# Mutating a minibinder against a DUF1801 domain-containing protein

The target was a DUF1801 domain-containing protein from Chloroflexota.

Target sequence: MKKDATHDPQGVTELIAQLSHPMAQTIEGIRQTILQASPAITEGVKWNSPSFYCQGWFATINTRKTDRLQLVLHHGAKIRPGAELQQLIADPDKLLHWASNDRAMMTIKADDNFAQLRAPLENIIRQWASYQQELAAEQ

Starting binder sequence: PSEEEKEEESEERRREAEEASDFFMKLIAKELKEGLLSKEAGKRLADSFFSQLAEGGDVEEVLFFANTDLAELVQKKIKELERKGKKRKGQ

Computed backbone of the complex, before any changes:
């Protein structure tokens, strides 16, 4: 628990407080939504941002804009040969913008209704974390 | 921290920044060569990257988000080229 960079909820809490972001309540909502998606998910500060770990860093909240947030989903481990995450992750509401085989973004604007986004976001994160765990089990 | 520790940390950051700069500029050059990034967009990304490093930004953080921005622009260009290809076929 001490000095574990991948399990540092106090560090994430302090970072969010220090940011004084106009959308701080939404940042906290995203944070809790991600943590609720799986008991295997932990959090820490990575890239000077709230970041989430499950067999590798896989999610990071970009707080650098004041009028929007960008959730970056990414992959710290190699994608399994012959598989693409875009084909494996169900996203019926098309919330994700895919920039590569293993990197996608979800933008949340200040006037968006985050409460309506929680359930589909949680489902996306659960799938992504399950894939991370499947990859680790094959190693 | 001692004066030696402060100087050692400063030299380490300079080395990290040089390595990150070489890596990022090679990525920009690659996408320019492939026609997936305009010179104007490449210049804007490079200017932002170096400005953040000059301001003392964390090297890993700056690189992570710069790579994300580059990937997003390249993907937008790929989708644009695909739409232009479909438009010409539809005529």
């Amino acid at each position: 628990m001490k000095k574990d960079a991948t399990h540092d909820p106090q560090g994430v809490t302090e970072l969010i407080a220090q940011l004084s972001h106009p959308m701080a309540q939404t940042i906290e909502g995203i944070r809790q939504t991600i943590l609720q998606a799986s008991p295997a998910i932990t959090e820490g500060v990575k890239w000077n941002s709230p970041s989430f770990y499950c067999q590798g860093w896989f999610a990071t909240i970009n707080t650098r804009k004041t009028d929007r947030l960008q959730l970056v989903l990414h992959h710290g481990a190699k994608i399994r040969p012959g598989a693409e995450l875009q084909q494996l992750i169900a996203d019926p509401d098309k919330l994700l913008h895919w920039a590569s085989n293993d990197r996608a973004m979800m933008t949340i604007k200040a006037d968006d209704n985050f409460a309506q986004l929680r359930a589909p976001l949680e489902n996306i994160i659960r799938q992504w974390a399950s894939y991370q765990q499947e990859l680790a089990a094959e190693q | 921290p001692s004066e030696e520790e402060k100087e050692e940390e400063s030299e380490e950051r300079r080395r990290e920044a040089e390595e990150a700069s070489d890596f990022f500029m090679k990525l920009i050059a690659k996408e320019l060569k492939e026609g997936l990034l305009s010179k104007e967009a490449g210049k804007r990304l490079a200017d932002s990257f170096f400005s953040q490093l000059a301001e003392g930004g964390d090297v890993e953080e700056v690189l992570f988000f710069a790579n994300t921005d580059l990937a997003e622009l390249v993907q937008k260009k790929i989708k644009e080229l695909e739409r232009k290809g479909k438009k010409r076929k539809g005529q």

All structures and rankings came from computational predictions of the complex, with nothing measured at the bench.

## Design 1: F64D

F64D, in the binder's third helix, ranked far lower than the starting design, which remained the incumbent. The phenylalanine had rested against target W47, T60 and H74, whereas with aspartate the binder could not be placed reliably. Burying a short, charged side chain against this largely aromatic patch was probably too costly.

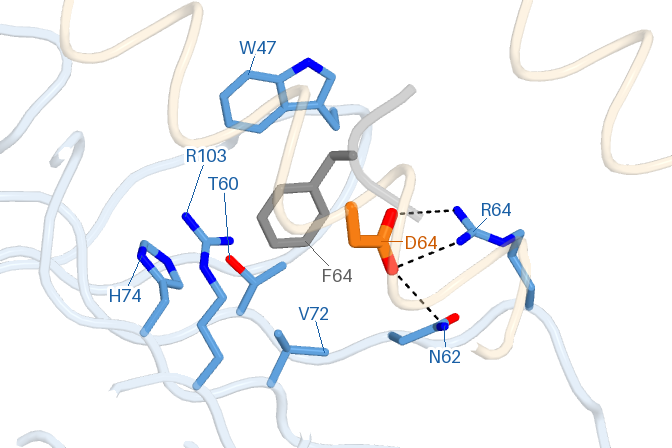
F64D, with the old side chain gray, the new one orange and target residues, including W47, T60 and H74, blue. These views use one predicted model apiece and draw its polar contacts as dashes; a bond that most other predictions lack is treated as absent in the text.

## Design 2: E60D

Shortening an acid in helix 3 with E60D lowered the ranking. Like the glutamate, aspartate formed a salt bridge with target K46, and it also touched target W47. These contacts did not explain the drop.

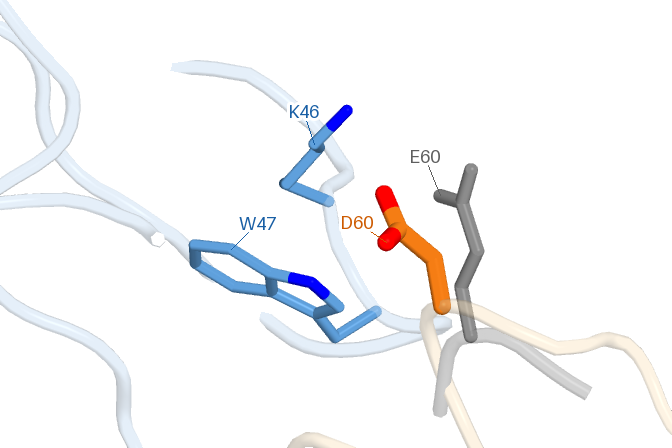
E60D beside target K46 and W47.

## Design 3: E72Q

The helix 3 mutation E72Q fell far below the incumbent. Glutamate had lain against target M105, while glutamine gave no dependable pose. The two are nearly the same size, so the charge may have mattered, although binder E72 had no salt bridge in the starting model.

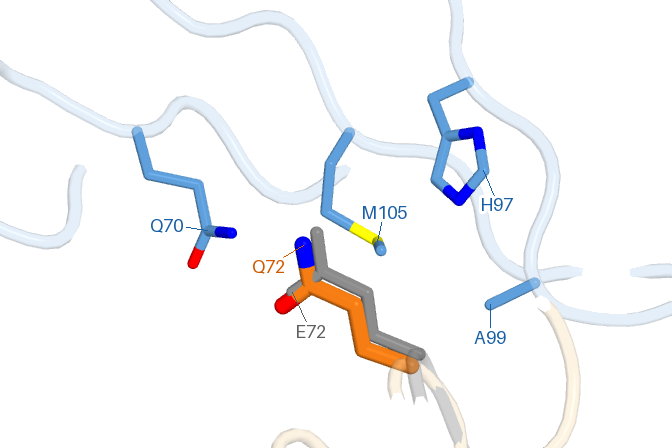
E72Q laid onto the earlier design's pose, near target Q70, H97, A99 and M105.

## Design 4: R88K

R88K, in a binder loop near the C terminus, ranked lower. Neither arginine nor lysine made lasting contact with the target. Elsewhere, binder E72 left target M105, and binder Q75 moved from target A99 to H97. How the loop mutation might have caused this was unclear.

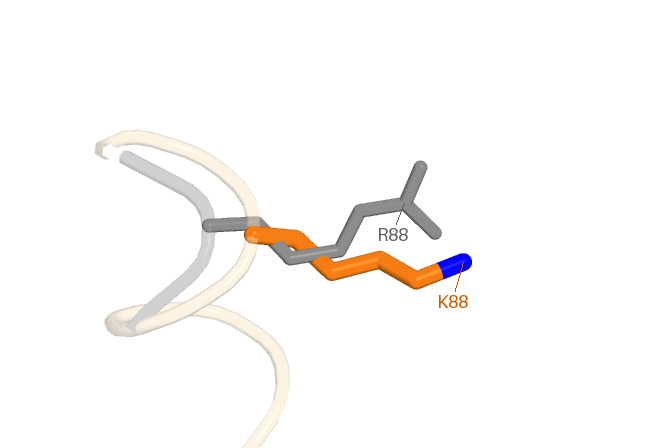
R88K with the old binder laid onto the new pose and no target residue near enough to draw.

## Design 5: F64L

With F64L in helix 3, the design ranked below the incumbent. Leucine met the same target residues as phenylalanine, W47, T60 and H74, but the pose shifted. Binder E60 lost its salt bridge to target K46, and binder T68 exchanged its hydrogen bond to target R103 and contact with M105 for contact with Q70.

Binder A71 reached target M105, and binder E72 paired with target R68, but these gains apparently fell short. Branched leucine may have fitted the patch less well than the flat ring.

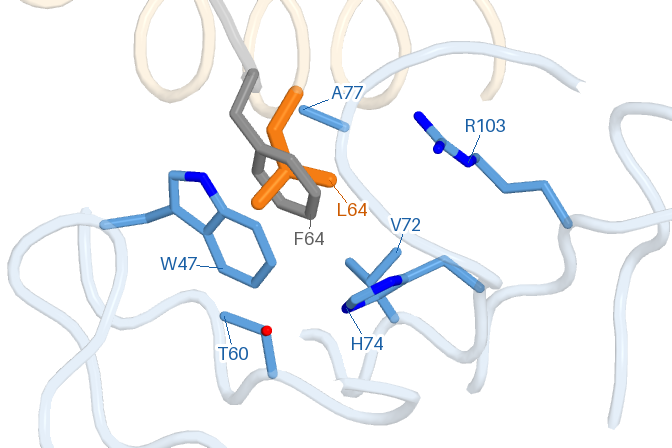
F64L among target W47, T60, V72 and H74.

## Design 6: F65L

F65L, at the next helix 3 position, sent the ranking far lower. The ring had leaned on target N62 and R64, and the leucine variant yielded no trustworthy complex. An aromatic face can stack against amide and guanidinium groups. Leucine perhaps gave that up without offering hydrogen bonds in return.

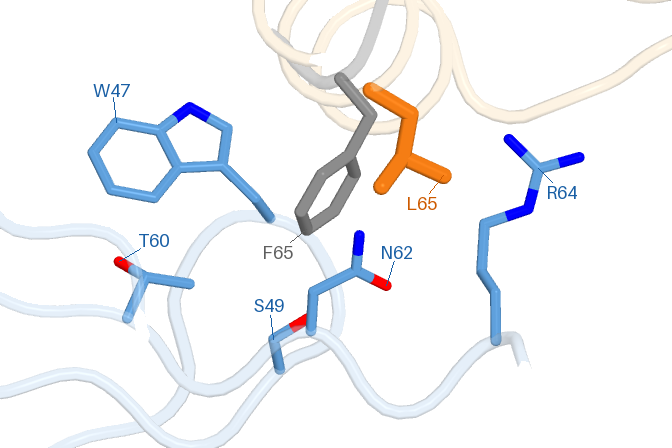
F65L near target W47, N62 and R64.

## Design 7: E60Y

E60Y ranked lower than the incumbent. In place of the salt bridge from helix 3 to target K46, tyrosine only grazed target W47. Such a glancing contact was probably a poor substitute for the glutamate's polar interaction.

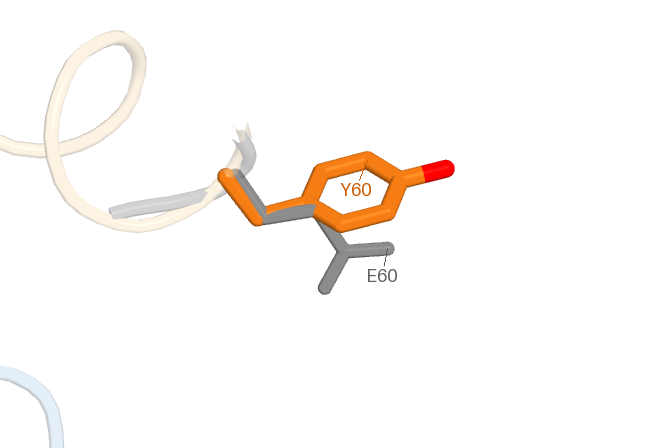
E60Y with the old binder laid onto the new pose, and no target residue within drawing distance.

## Design 8: E60S

Serine at the same position, E60S, ranked far lower. Glutamate had reached target K46, but this variant had no reliable placement from which to read contacts. Charge alone could not explain the series, since aspartate kept it and still fell, while neutral tyrosine fell less than serine. Side-chain reach may also have counted.

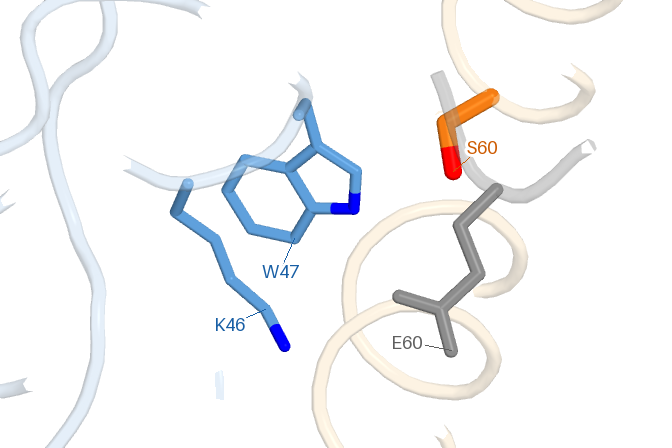
E60S laid onto the earlier design's pose, beside target K46 and W47.

## Design 9: F65W

Enlarging the helix 3 ring with F65W left the ranking about level, and the mutation was not kept. Tryptophan preserved the contacts with target N62 and R64, added T60 and hydrogen-bonded to the W47 backbone. Binder Q75 gained target H97, but binder E61 lost target N48 and binder T68 lost target M105. The gains and losses seemed to cancel.

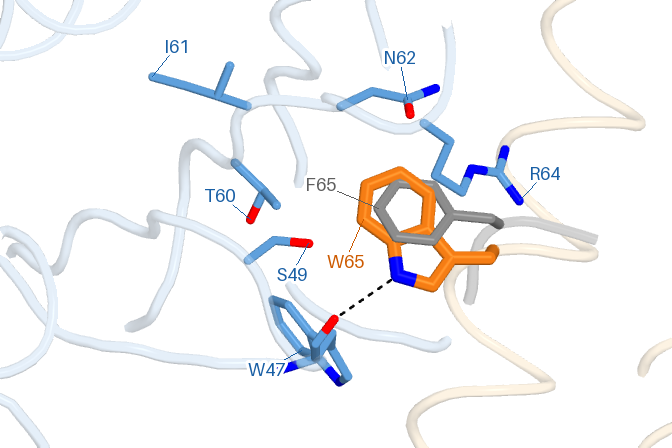
F65W among target W47, T60, N62 and R64.

## Design 10: F65N

F65N ranked higher and became the incumbent. Where phenylalanine had simply lain against target N62 and R64, asparagine hydrogen-bonded to both. It also stayed packed against R64 and made a backbone hydrogen bond with it.

The pose shifted, bringing salt bridges from binder D69 to target R64 and from binder E72 to target R68. Binder T68 moved from target R103 and M105 to Q70, and binder E61 lost target N48. A small amide appeared to suit this polar patch, although the reseating of helix 3 may have supplied part of the benefit.

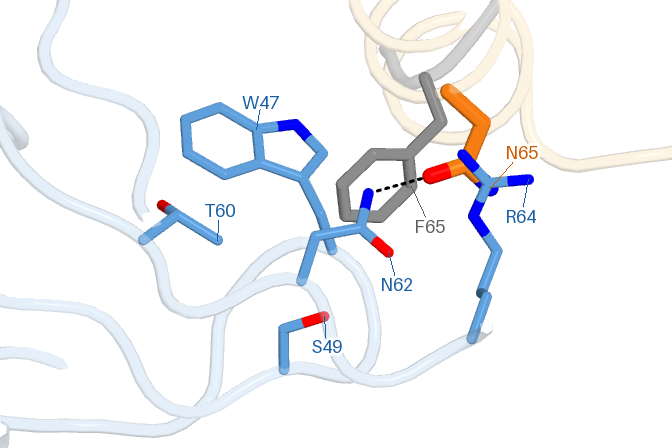
F65N with target S49, T60, N62 and R64.

## Design 11: E61D

Added to the new incumbent, E61D in helix 3 ranked far lower. Aspartate retained the glutamate's contact with target W47 and gained a hydrogen bond to target N48, but binder N65 lost a hydrogen bond to target R64. The shorter acid may have gained its new partner at the expense of a more valuable interaction.

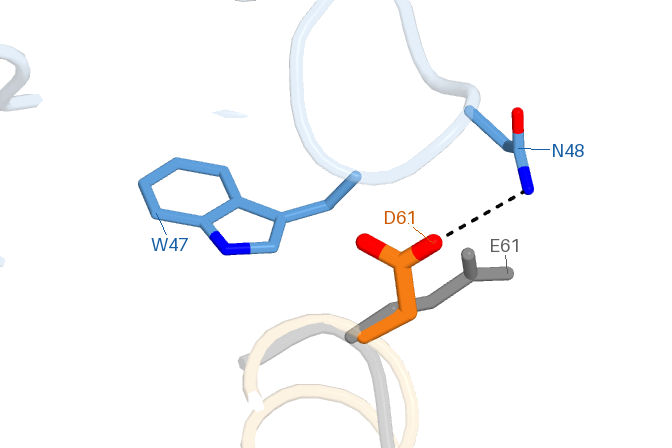
E61D next to target W47 and N48.

## Design 12: Q75E

Q75E, farther along helix 3, made little difference to the ranking and was not carried forward. Both the incumbent's glutamine and the new glutamate sat against target H97, and binder T68 picked up target N62. The site seemed to tolerate either an amide or an acid of this length.

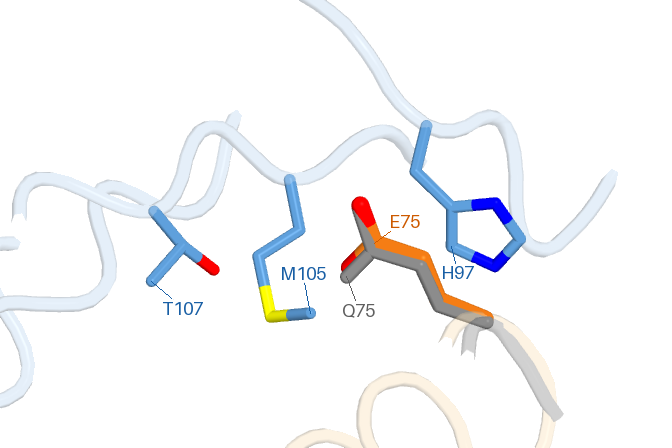
Q75E near target H97, M105 and T107.

## Design 13: N65Y

Restoring a ring with N65Y put the design far below the incumbent. Tyrosine touched target N62 and R64 and hydrogen-bonded to S49, but lacked the asparagine's hydrogen bonds to N62 and R64. Along helix 3, binder F64 lost target V72, binder T68 lost target Q70, and the salt bridge from binder E72 to target R68 disappeared. The bulky ring probably disturbed the seating that asparagine had allowed.

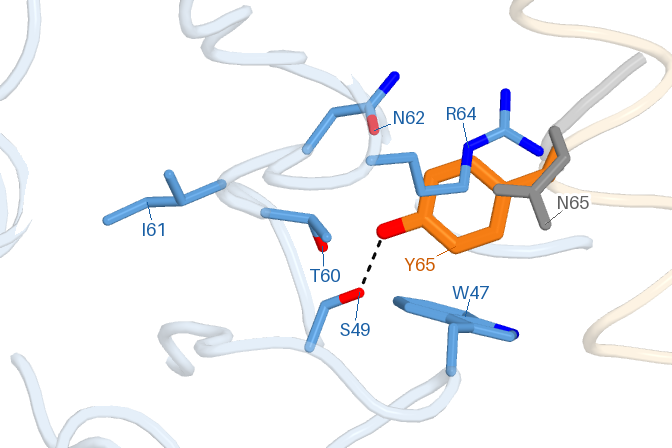
N65Y among target W47, S49, N62 and R64.

## Design 14: E72D

E72D ranked far lower despite conserving the charge. In the incumbent, this helix 3 glutamate formed a salt bridge with target R68 and a hydrogen bond with target Q70. Aspartate kept only the latter, presumably because it was too short for both. Binder N65 also lost its hydrogen bonds to target R64, and binder T68 came away from target Q70.

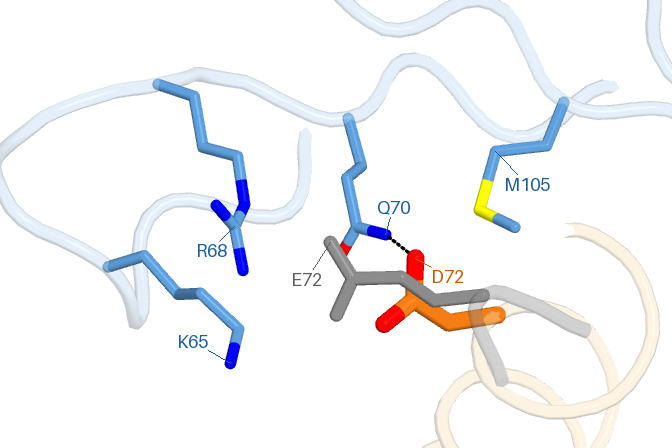
E72D beside target K65, R68, Q70 and M105.

## Design 15: E72Y

The ranking also dropped steeply with E72Y. Tyrosine lay against target R68 and M105, replacing the salt bridge to R68 and the hydrogen bond to Q70. Binder K76 no longer sat close to the like-charged target R68, but any relief was evidently insufficient. Together with the glutamine and aspartate variants, this suggested that the position needed both negative charge and length.

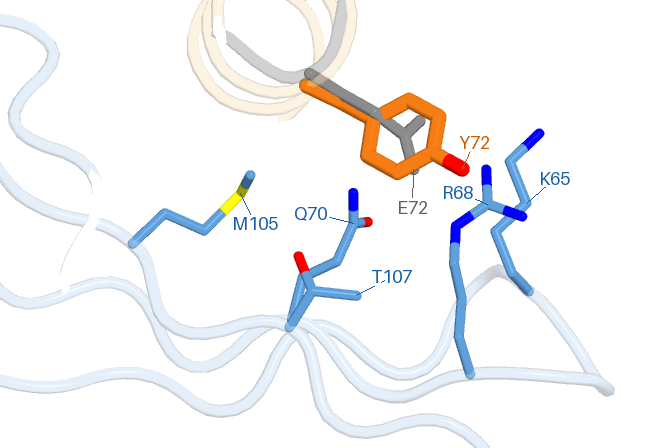
E72Y near target R68, Q70, M105 and T107.

## Design 16: T68V

T68V in helix 3 ranked higher and joined F65N in the incumbent. Valine kept the threonine's contact with target Q70 and added target N62. The mutation swaps a hydroxyl for a methyl while preserving the branched shape. Threonine had already lost its hydrogen bond to target R103 when the pose shifted, so a nonpolar group probably filled the space at less cost.

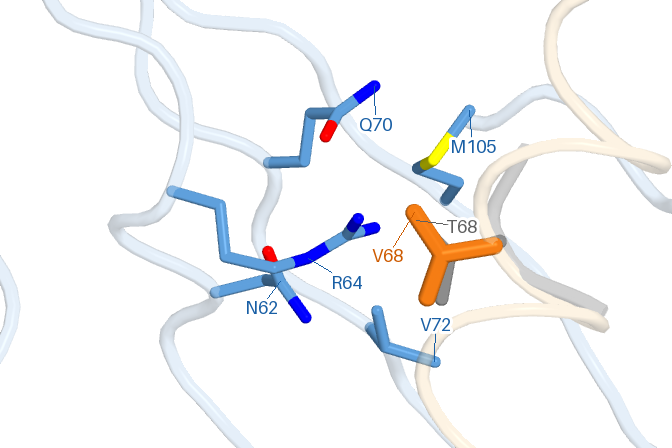
T68V among target N62, Q70, V72 and M105.

## Design 17: F64M

F64M lifted the ranking above the F65N/T68V incumbent and was kept. Phenylalanine had contacted target W47, T60, V72 and H74, whereas methionine held W47 and H74 and traded the others for A77. Nearby on helix 3, binder E60 gained a hydrogen bond to target W47, and binder L63 settled against target A77.

A flexible, unbranched hydrophobic chain may have followed this surface better than a rigid ring. Leucine had been tried in the starting background, so its comparison with methionine was indirect.

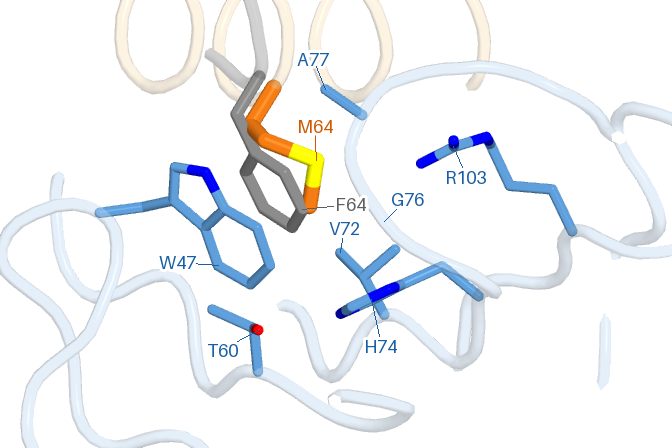
F64M with target W47, T60, V72, H74 and A77.

## The best design

The best design carried F64M, F65N and T68V. It ranked far higher than the start, and its interface was predicted with confidence.

Final binder sequence: PSEEEKEEESEERRREAEEASDFFMKLIAKELKEGLLSKEAGKRLADSFFSQLAEGGDVEEVLMNANVDLAELVQKKIKELERKGKKRKGQ

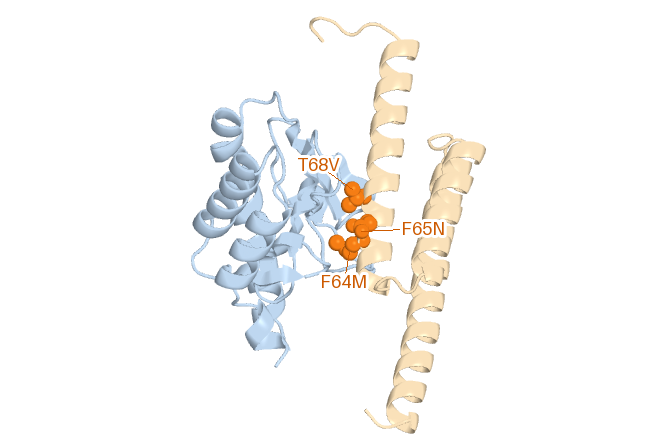
The whole final complex, with the target pale blue, the binder pale orange and the side chains that differ from the start as orange spheres.

## What the predictions favored

Binder helix 3 carried most of the modelled interface. At its center, the predictions favored flexible, hydrophobic methionine at binder position 64 against target W47, H74 and A77, and a small hydrogen-bonding amide at 65 facing target N62 and R64. With that asparagine in place, they preferred compact, nonpolar valine at 68 against target N62 and Q70.

Around this center, glutamate outranked every replacement tried at binder positions 60 and 61, beside target W47, and at 72, facing target R68 and Q70. Binder position 75 accepted either glutamine or glutamate against target H97.

Other contacts in the final model went untested by mutation. Binder D69 paired with target R64, and binder N67 hydrogen-bonded to the target A77 backbone. From helix 1, binder E19 formed a salt bridge with target K78, while binder F23 and L27 covered the target's K78–I79 stretch of loop.

The predictions disfavored shortening the glutamates at binder positions 60, 61 and 72, or removing the charge at 60 or 72. They also went against aspartate or leucine at 64, and leucine or tyrosine at 65. A new local contact was no guarantee of a higher rank, especially when the hydrogen bonds from binder N65 to target R64 were disturbed.